# Designing a minibinder against a C-type lectin domain protein

A loop tryptophan is the landmark of this site on a C-type lectin domain-containing protein from ray-finned fishes (Actinopteri). Around it lie tyrosines, phenylalanines and aliphatic side chains, along with some polar groups.

The target sequence, which may be one domain of the protein: MATFLHSMGTRRCLPWWVPYGHFCYYVYNGVQSFSWPDSRHYCQSFKTELASFHSRAEVEFIRNFNHSRHHNLWIGLTRDNNCEFGWAWTDNTPVGFFNWASGEPNAALHPGEVAEENCVEMYLDGRWNDNKCLDKKGFICRHRQCKGFLNIIIVIF

The starting binder, a helical miniprotein of 81 residues: SILDLVVAIVYIFAVDDNEDVTEDEKAEGKKLLASLVKKYKKGELNEKTFKEFFDAAKKYYTADKVRFARILAEDWLAAQQ

Folding the sequences together gives this model.
Amino acid sequence: MATFLHSMGTRRCLPWWVPYGHFCYYVYNGVQSFSWPDSRHYCQSFKTELASFHSRAEVEFIRNFNHSRHHNLWIGLTRDNNCEFGWAWTDNTPVGFFNWASGEPNAALHPGEVAEENCVEMYLDGRWNDNKCLDKKGFICRHRQCKGFLNIIIVIF
Amino acid sequence: SILDLVVAIVYIFAVDDNEDVTEDEKAEGKKLLASLVKKYKKGELNEKTFKEFFDAAKKYYTADKVRFARILAEDWLAAQQ
């Protein structure tokens, strides 16, 4: 009998994951910090991806779960000159909404130069900044709400 | 809470895709996860028992998963001061 799953009741997401819309979000901002590629790797190792954001309401809701406030947070937006607007979400959702901080993106390029700030962080206020991918920060993962995530732990408890 | 930590750890390892382990080793890894839950239920989780668990997990689970799960436990333990 799946008594542990029943004791979790109507949860749409595992503990520490935050439900919004049809998705669950994980905000890591503990003592340690990670580069953008390492952050993406950890999200992917959980069968998730760095989070995309598609409305101000979504950003405002999720940013409030950065409880420790140790670091700004890597998100799934990267510079990609082959994509519309020059940016792409790693989860392949359409780009249309941006939440840049004032003056961002600020990596001005002279003709012939390669951009150095190809990854995007979310500030504590929810605004975005392009930054060097090897800088270390917290991160946000996202996955679709599926019963499979809850069922994974059912037989162990 | 410590329950939330234990659920996170179990999930991280349950979704592991270690291609370098046999089916017998996968079964032993599941028994290891069950032992962590048993220690939680008995109130026996602490820095020492977490260390023993993560050291044992290296045999069954990918190094990146073991490293991140250990980081979560260390963050939680530090927050209990």

All structures and outcomes here are a model's predictions about the interface, and none has been measured.

At the start, the binder's first helix lies against that tryptophan, target W16, and a hydrophobic surface that includes F46, I153 and F157. Its second helix meets target I156 and F157, and its fourth covers target Y28, F34 and Y42. Each design makes a replacement in the binder and is compared with the parent sequence, the best one up to that point.

## K41->L

What happens when a lysine on the second helix becomes leucine?

Prediction: The design is expected to be a weaker binder. Binder K41 only grazes target F157, yet with leucine the binder cannot be placed reliably. So slight a contact does not explain the loss.

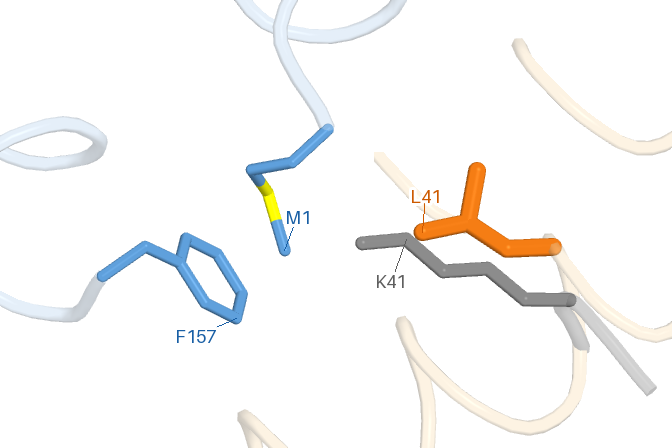
K41->L near target M1 and F157, with the old side chain gray, the new one orange and target residues blue. Here and below, any dashes link polar atoms that lie close in one sampled model; the text counts only contacts that most of the models share.

## D4->L

How does leucine fare in place of an aspartate on the first helix?

Prediction: It comes out behind. Binder D4 rests against target P15 and W16, while the variant has no dependable binding position. Nonpolar neighbors alone do not seem to make this a place for leucine.

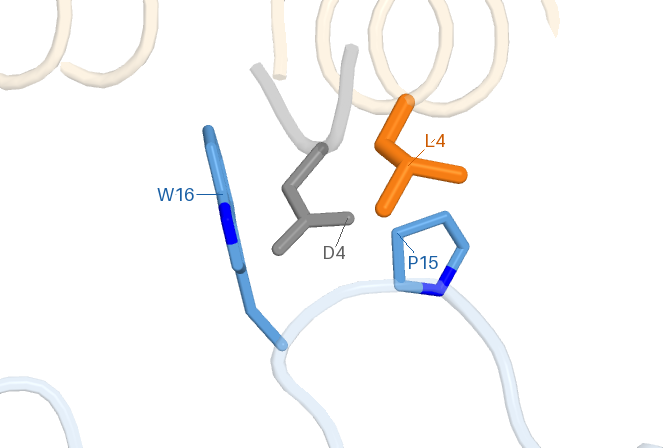
D4->L beside target P15 and W16.

## A34->W

What does a tryptophan do in place of this second-helix alanine?

Prediction: The predicted effect is negative. Binder A34 has no lasting contact with the target, and with tryptophan the docking becomes uncertain. The large ring may crowd the binder's own helices or the interface.

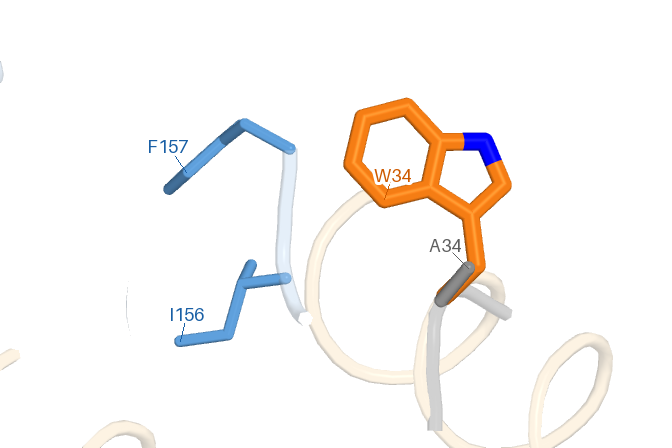
A34->W with target I156 and F157.

## K41->T

How does a small polar residue compare with lysine at position 41?

Prediction: Threonine underperforms in silico. Lysine's faint touch on target F157 again gives way to an unsettled complex. Both replacements remove a positive charge, which may matter, though the contacts do not show why.

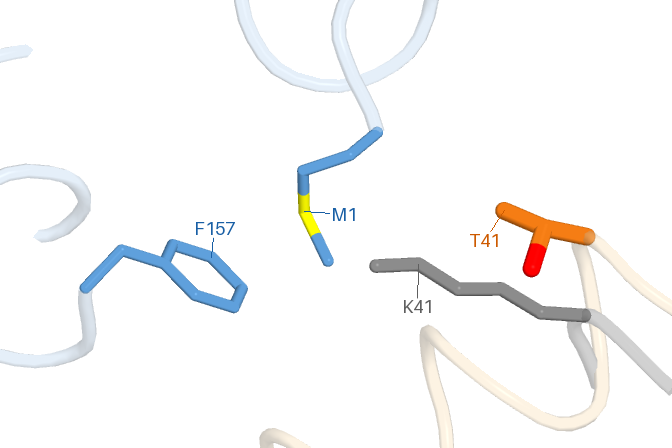
K41->T near target M1 and F157.

## D64->S

What follows when a fourth-helix aspartate shrinks to serine?

Prediction: Predicted binding is about the same. Serine, like aspartate, touches target H41 and hydrogen-bonds to it, so the charge appears dispensable. The parent sequence keeps D64.

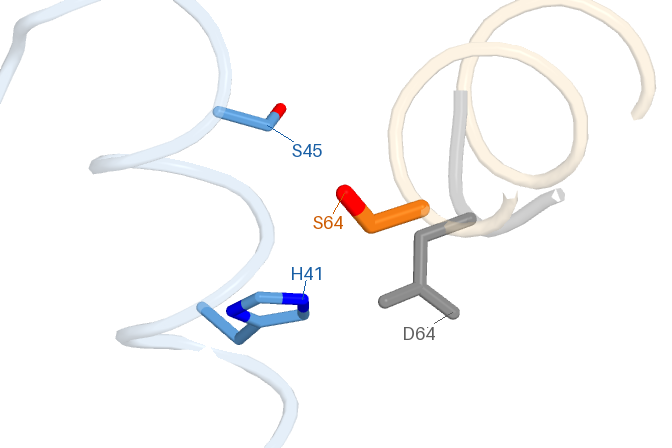
D64->S beside target H41 and S45.

## D75->I

What is the effect of isoleucine in place of aspartate farther along that helix?

Prediction: This design is predicted to bind far worse. Binder D75 hydrogen-bonds to target Y28, which an isoleucine side chain cannot do. The variant finds no convincing position on the target, suggesting that this polar link helps locate the helix.

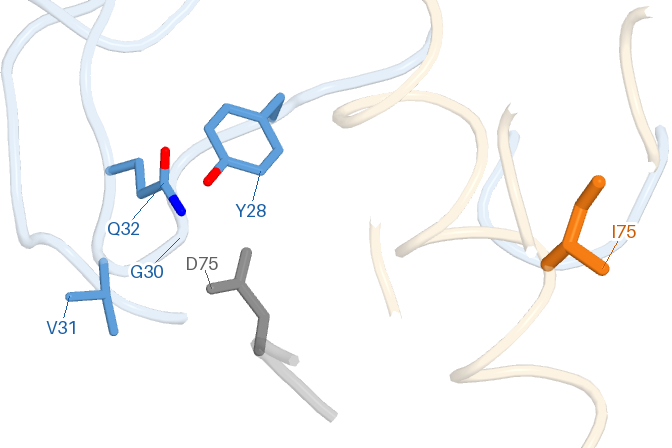
D75->I, laid onto the parent's pose, with target Y28, G30, V31 and Q32.

## L5->M

How does methionine compare with leucine on the first helix?

Prediction: The two come out level, and L5 stays. Either side chain lies against target W16, consistent with their similar size and nonpolar character. New contacts from binder L3 to target M8 and from binder W76 to target W16 bring no clear benefit.

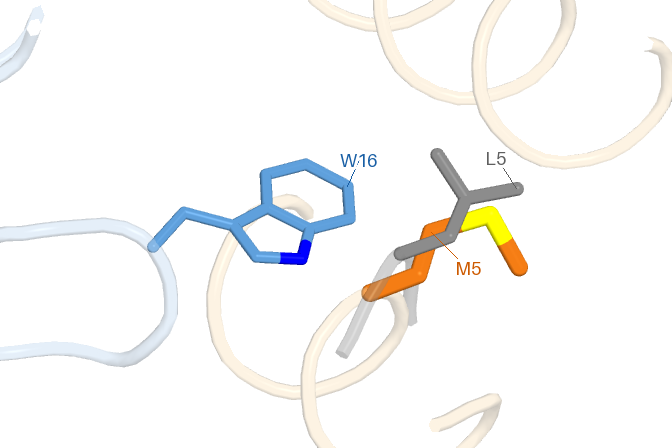
L5->M next to target W16.

## A8->R

What happens when a first-helix alanine grows into arginine?

Prediction: The predicted effect is neutral. Arginine keeps alanine's contact with target W16 and also reaches target Y26, forming a hydrogen bond. The cost of placing a charge among aromatic rings may offset that gain. The replacement is not carried forward.

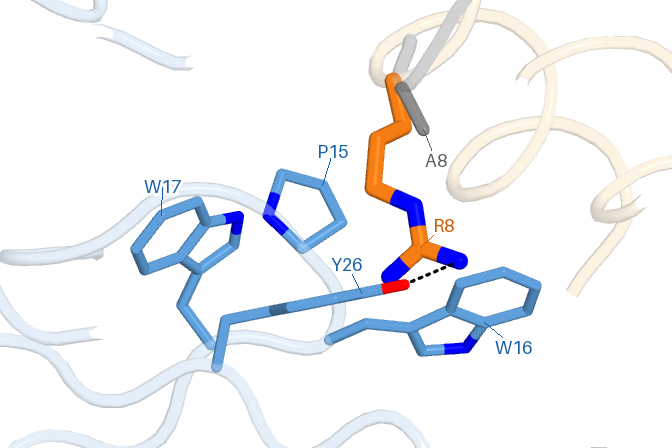
A8->R among target P15, W16, W17 and Y26.

## D75->E

What does lengthening the acidic side chain at position 75 by one carbon do?

Prediction: The design is expected to be a much stronger binder, and it becomes the parent sequence. Glutamate preserves the hydrogen bond to target Y28, leans against that residue, and adds hydrogen bonds to the backbone of target V31 and Q32. The extra reach probably brings the carboxylate to backbone amides that aspartate falls short of and isoleucine cannot bond with.

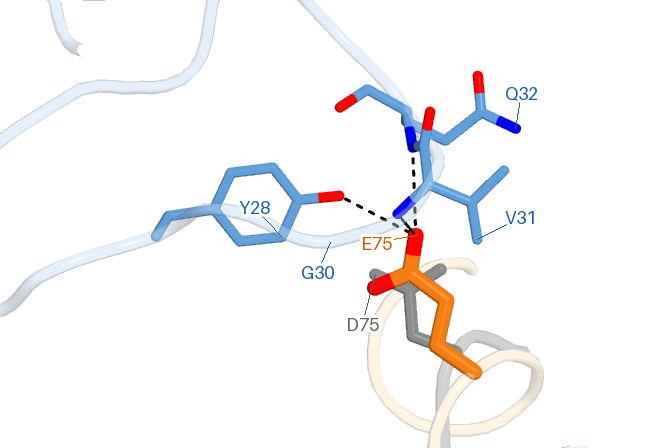
D75->E with target Y28, G30, V31 and Q32.

## K41->L alongside E75

How does leucine at position 41 fare now that the binder carries E75?

Prediction: It is again predicted to bind worse. Lysine brushes target M1 and F157, and leucine only M1. Binder V6 and V7 both lose target F157, and V7 also loses I153. Gains elsewhere, including a salt bridge from binder D4 to target R11, apparently do not compensate.

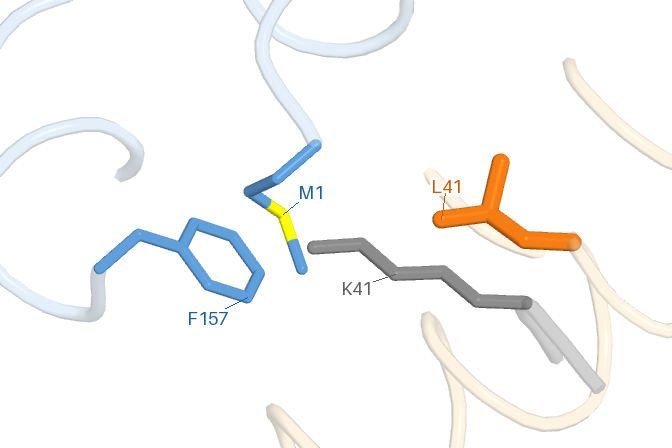
K41->L in the E75 parent, near target M1 and F157.

## Y11->E

What happens when glutamate replaces the first helix's tyrosine?

Prediction: The design comes out far behind. Binder Y11 nestles among target L14, F46, F149, I152 and I153, and hydrogen-bonds to the backbone of F46. With glutamate, no well-defined complex emerges. The likely cause is the exchange of a broad ring for a charge that is costly to bury.

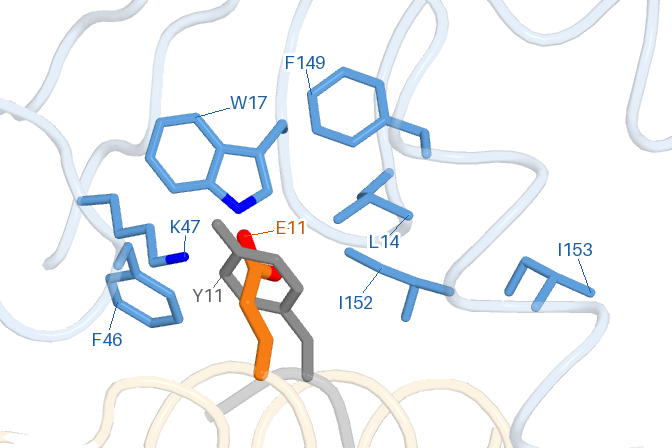
Y11->E amid target L14, W17, F46, K47, F149, I152 and I153.

## A8->L

How does leucine compare with alanine at position 8?

Prediction: Leucine outperforms it in silico and joins E75 in the parent sequence. Alanine reaches only target W16, whereas leucine meets L14, P15, W16 and F46, plausibly filling a nonpolar hollow without arginine's charge.

Other contacts shift too. Binder L3 and V7 gain target M8, and binder W76 gains target W16. Binder D4 loses target W16, binder F68 loses target Y28, and binder Y11 gives up its hydrogen bond.

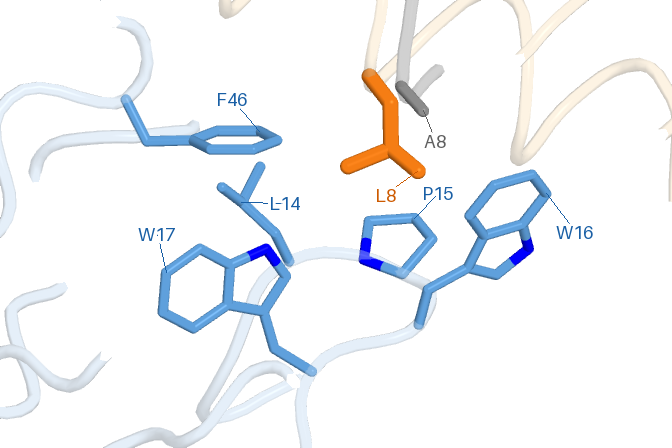
A8->L among target L14, P15, W16, W17 and F46.

## L8->Y

What does an aromatic ring do at the same position?

Prediction: The predicted effect is negative. Tyrosine retains target L14 and W16, reaches Y26 and hydrogen-bonds to W17, but gives up P15 and F46. Binder Y11 also loses its packing against target F46. The longer, flat side chain seems to fit the hollow less well than leucine, despite the added hydrogen bond.

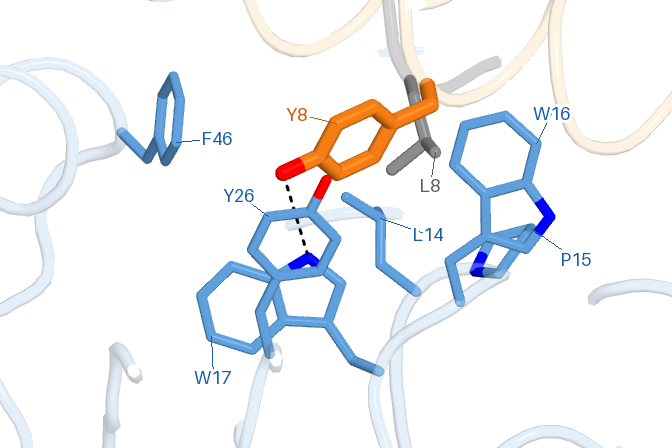
L8->Y with target L14, P15, W16, W17, Y26 and F46.

## L8->P

And what about proline there?

Prediction: A much weaker binder is expected. Leucine's contacts around target W16 and F46 give way to an uncertain placement. Proline lacks the backbone amide hydrogen that a helix relies on, so it probably distorts the first helix as well as removing leucine's bulk.

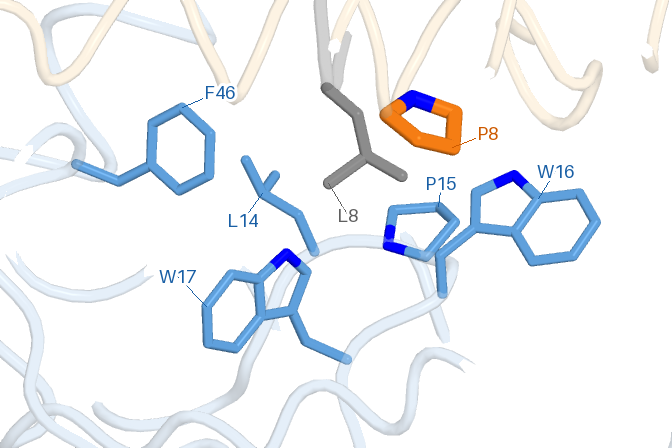
L8->P beside target L14, P15, W16, W17 and F46.

## V15->A

What comes of trimming a valine near the end of the first helix?

Prediction: The design underperforms in silico. In the parent sequence, binder V15 touches target K47. Alanine keeps that contact and adds a hydrogen bond through its own backbone, but binder L8 loses target F46 and binder L3 loses target F157. The smaller residue may let the helix shift at the expense of hydrophobic packing.

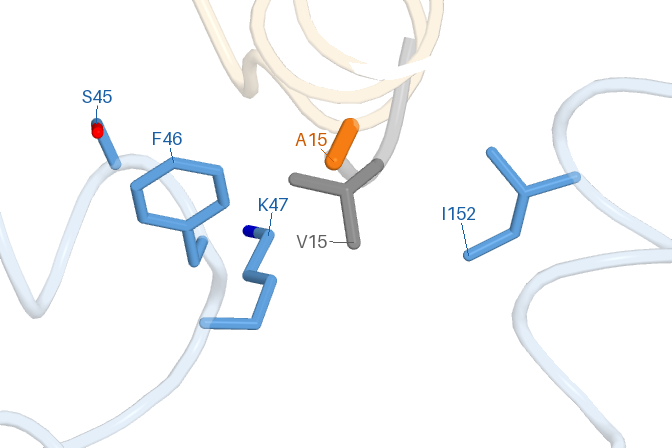
V15->A near target S45, F46, K47 and I152.

## L3->R

How does arginine fare in place of leucine at the other end of that helix?

Prediction: It is predicted to bind worse. Binder L3 lies against target M8 and F157. Arginine instead touches target F4 and hydrogen-bonds to S7, with its charge close to target R11. Repulsion and lost nonpolar contact could both contribute.

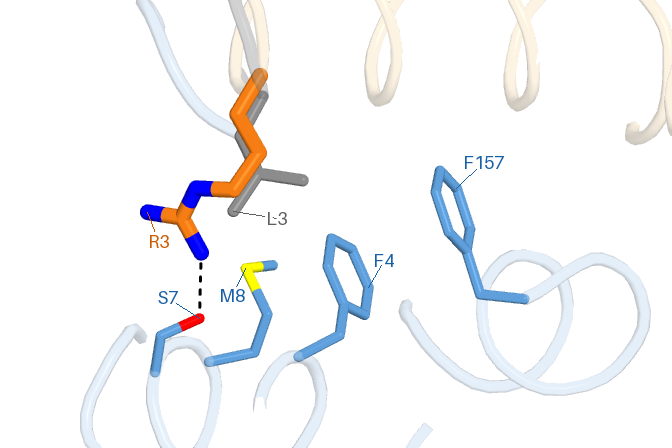
L3->R with target F4, S7, M8 and F157.

## V6->W

What happens when valine at position 6 becomes tryptophan?

Prediction: The predicted effect is strongly negative. Binder V6 sits against target F157, while the tryptophan variant cannot be docked with any certainty. There may be too little room for so large a ring.

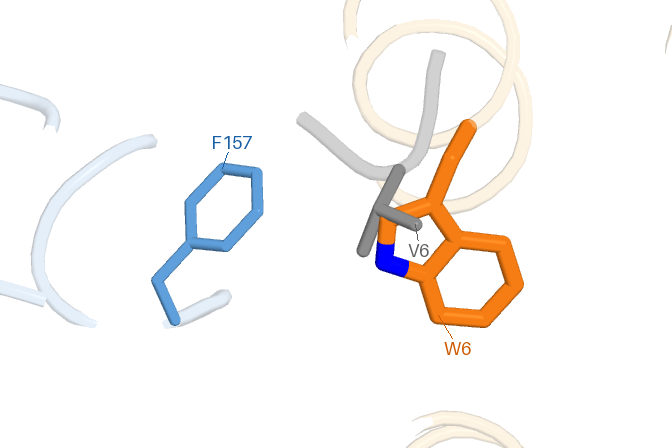
V6->W next to target F157.

## The resulting binder

The best design is A8->L + D75->E, which is predicted to bind far better than the starting binder and has a confidently modelled interface.

Its sequence: SILDLVVLIVYIFAVDDNEDVTEDEKAEGKKLLASLVKKYKKGELNEKTFKEFFDAAKKYYTADKVRFARILAEEWLAAQQ

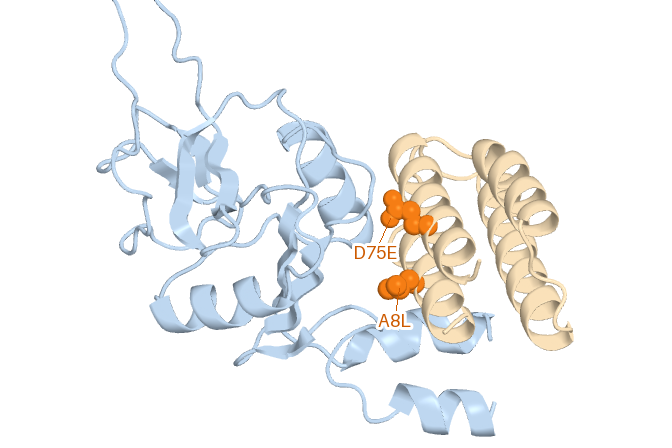
The whole final complex, with the target pale blue, the binder pale orange and the side chains of A8->L + D75->E as orange spheres.

## What this target wants from a binder

The predictions favor a closely fitted hydrophobic face on the first helix. Leucine is the best residue tried at binder position 8, where it spans target L14, P15, W16 and F46. Binder Y11 supplies a ring for the neighboring nonpolar patch, while binder L3, V6, V7 and V10 present aliphatic side chains around target F157.

On the fourth helix, they favor glutamate at position 75, which hydrogen-bonds to target Y28. It can also reach the backbone of target V31 and Q32, although those bonds do not persist in the final model. Binder R67, F68, I71 and L72 cover the adjacent aromatic surface, but no replacement tests them. Methionine at binder position 5 and serine at 64 appear tolerated.

The predictions argue against a negative charge at binder position 11, arginine at 3, proline or tyrosine for L8, tryptophan at 6 or 34, and hydrophobic replacements for the acids at 4 and 75. They also favor keeping binder V15 and K41, even though these touch little of the target. An added hydrogen bond is not enough by itself: here, those that come with a loss of hydrophobic packing are predicted to leave the binder worse off.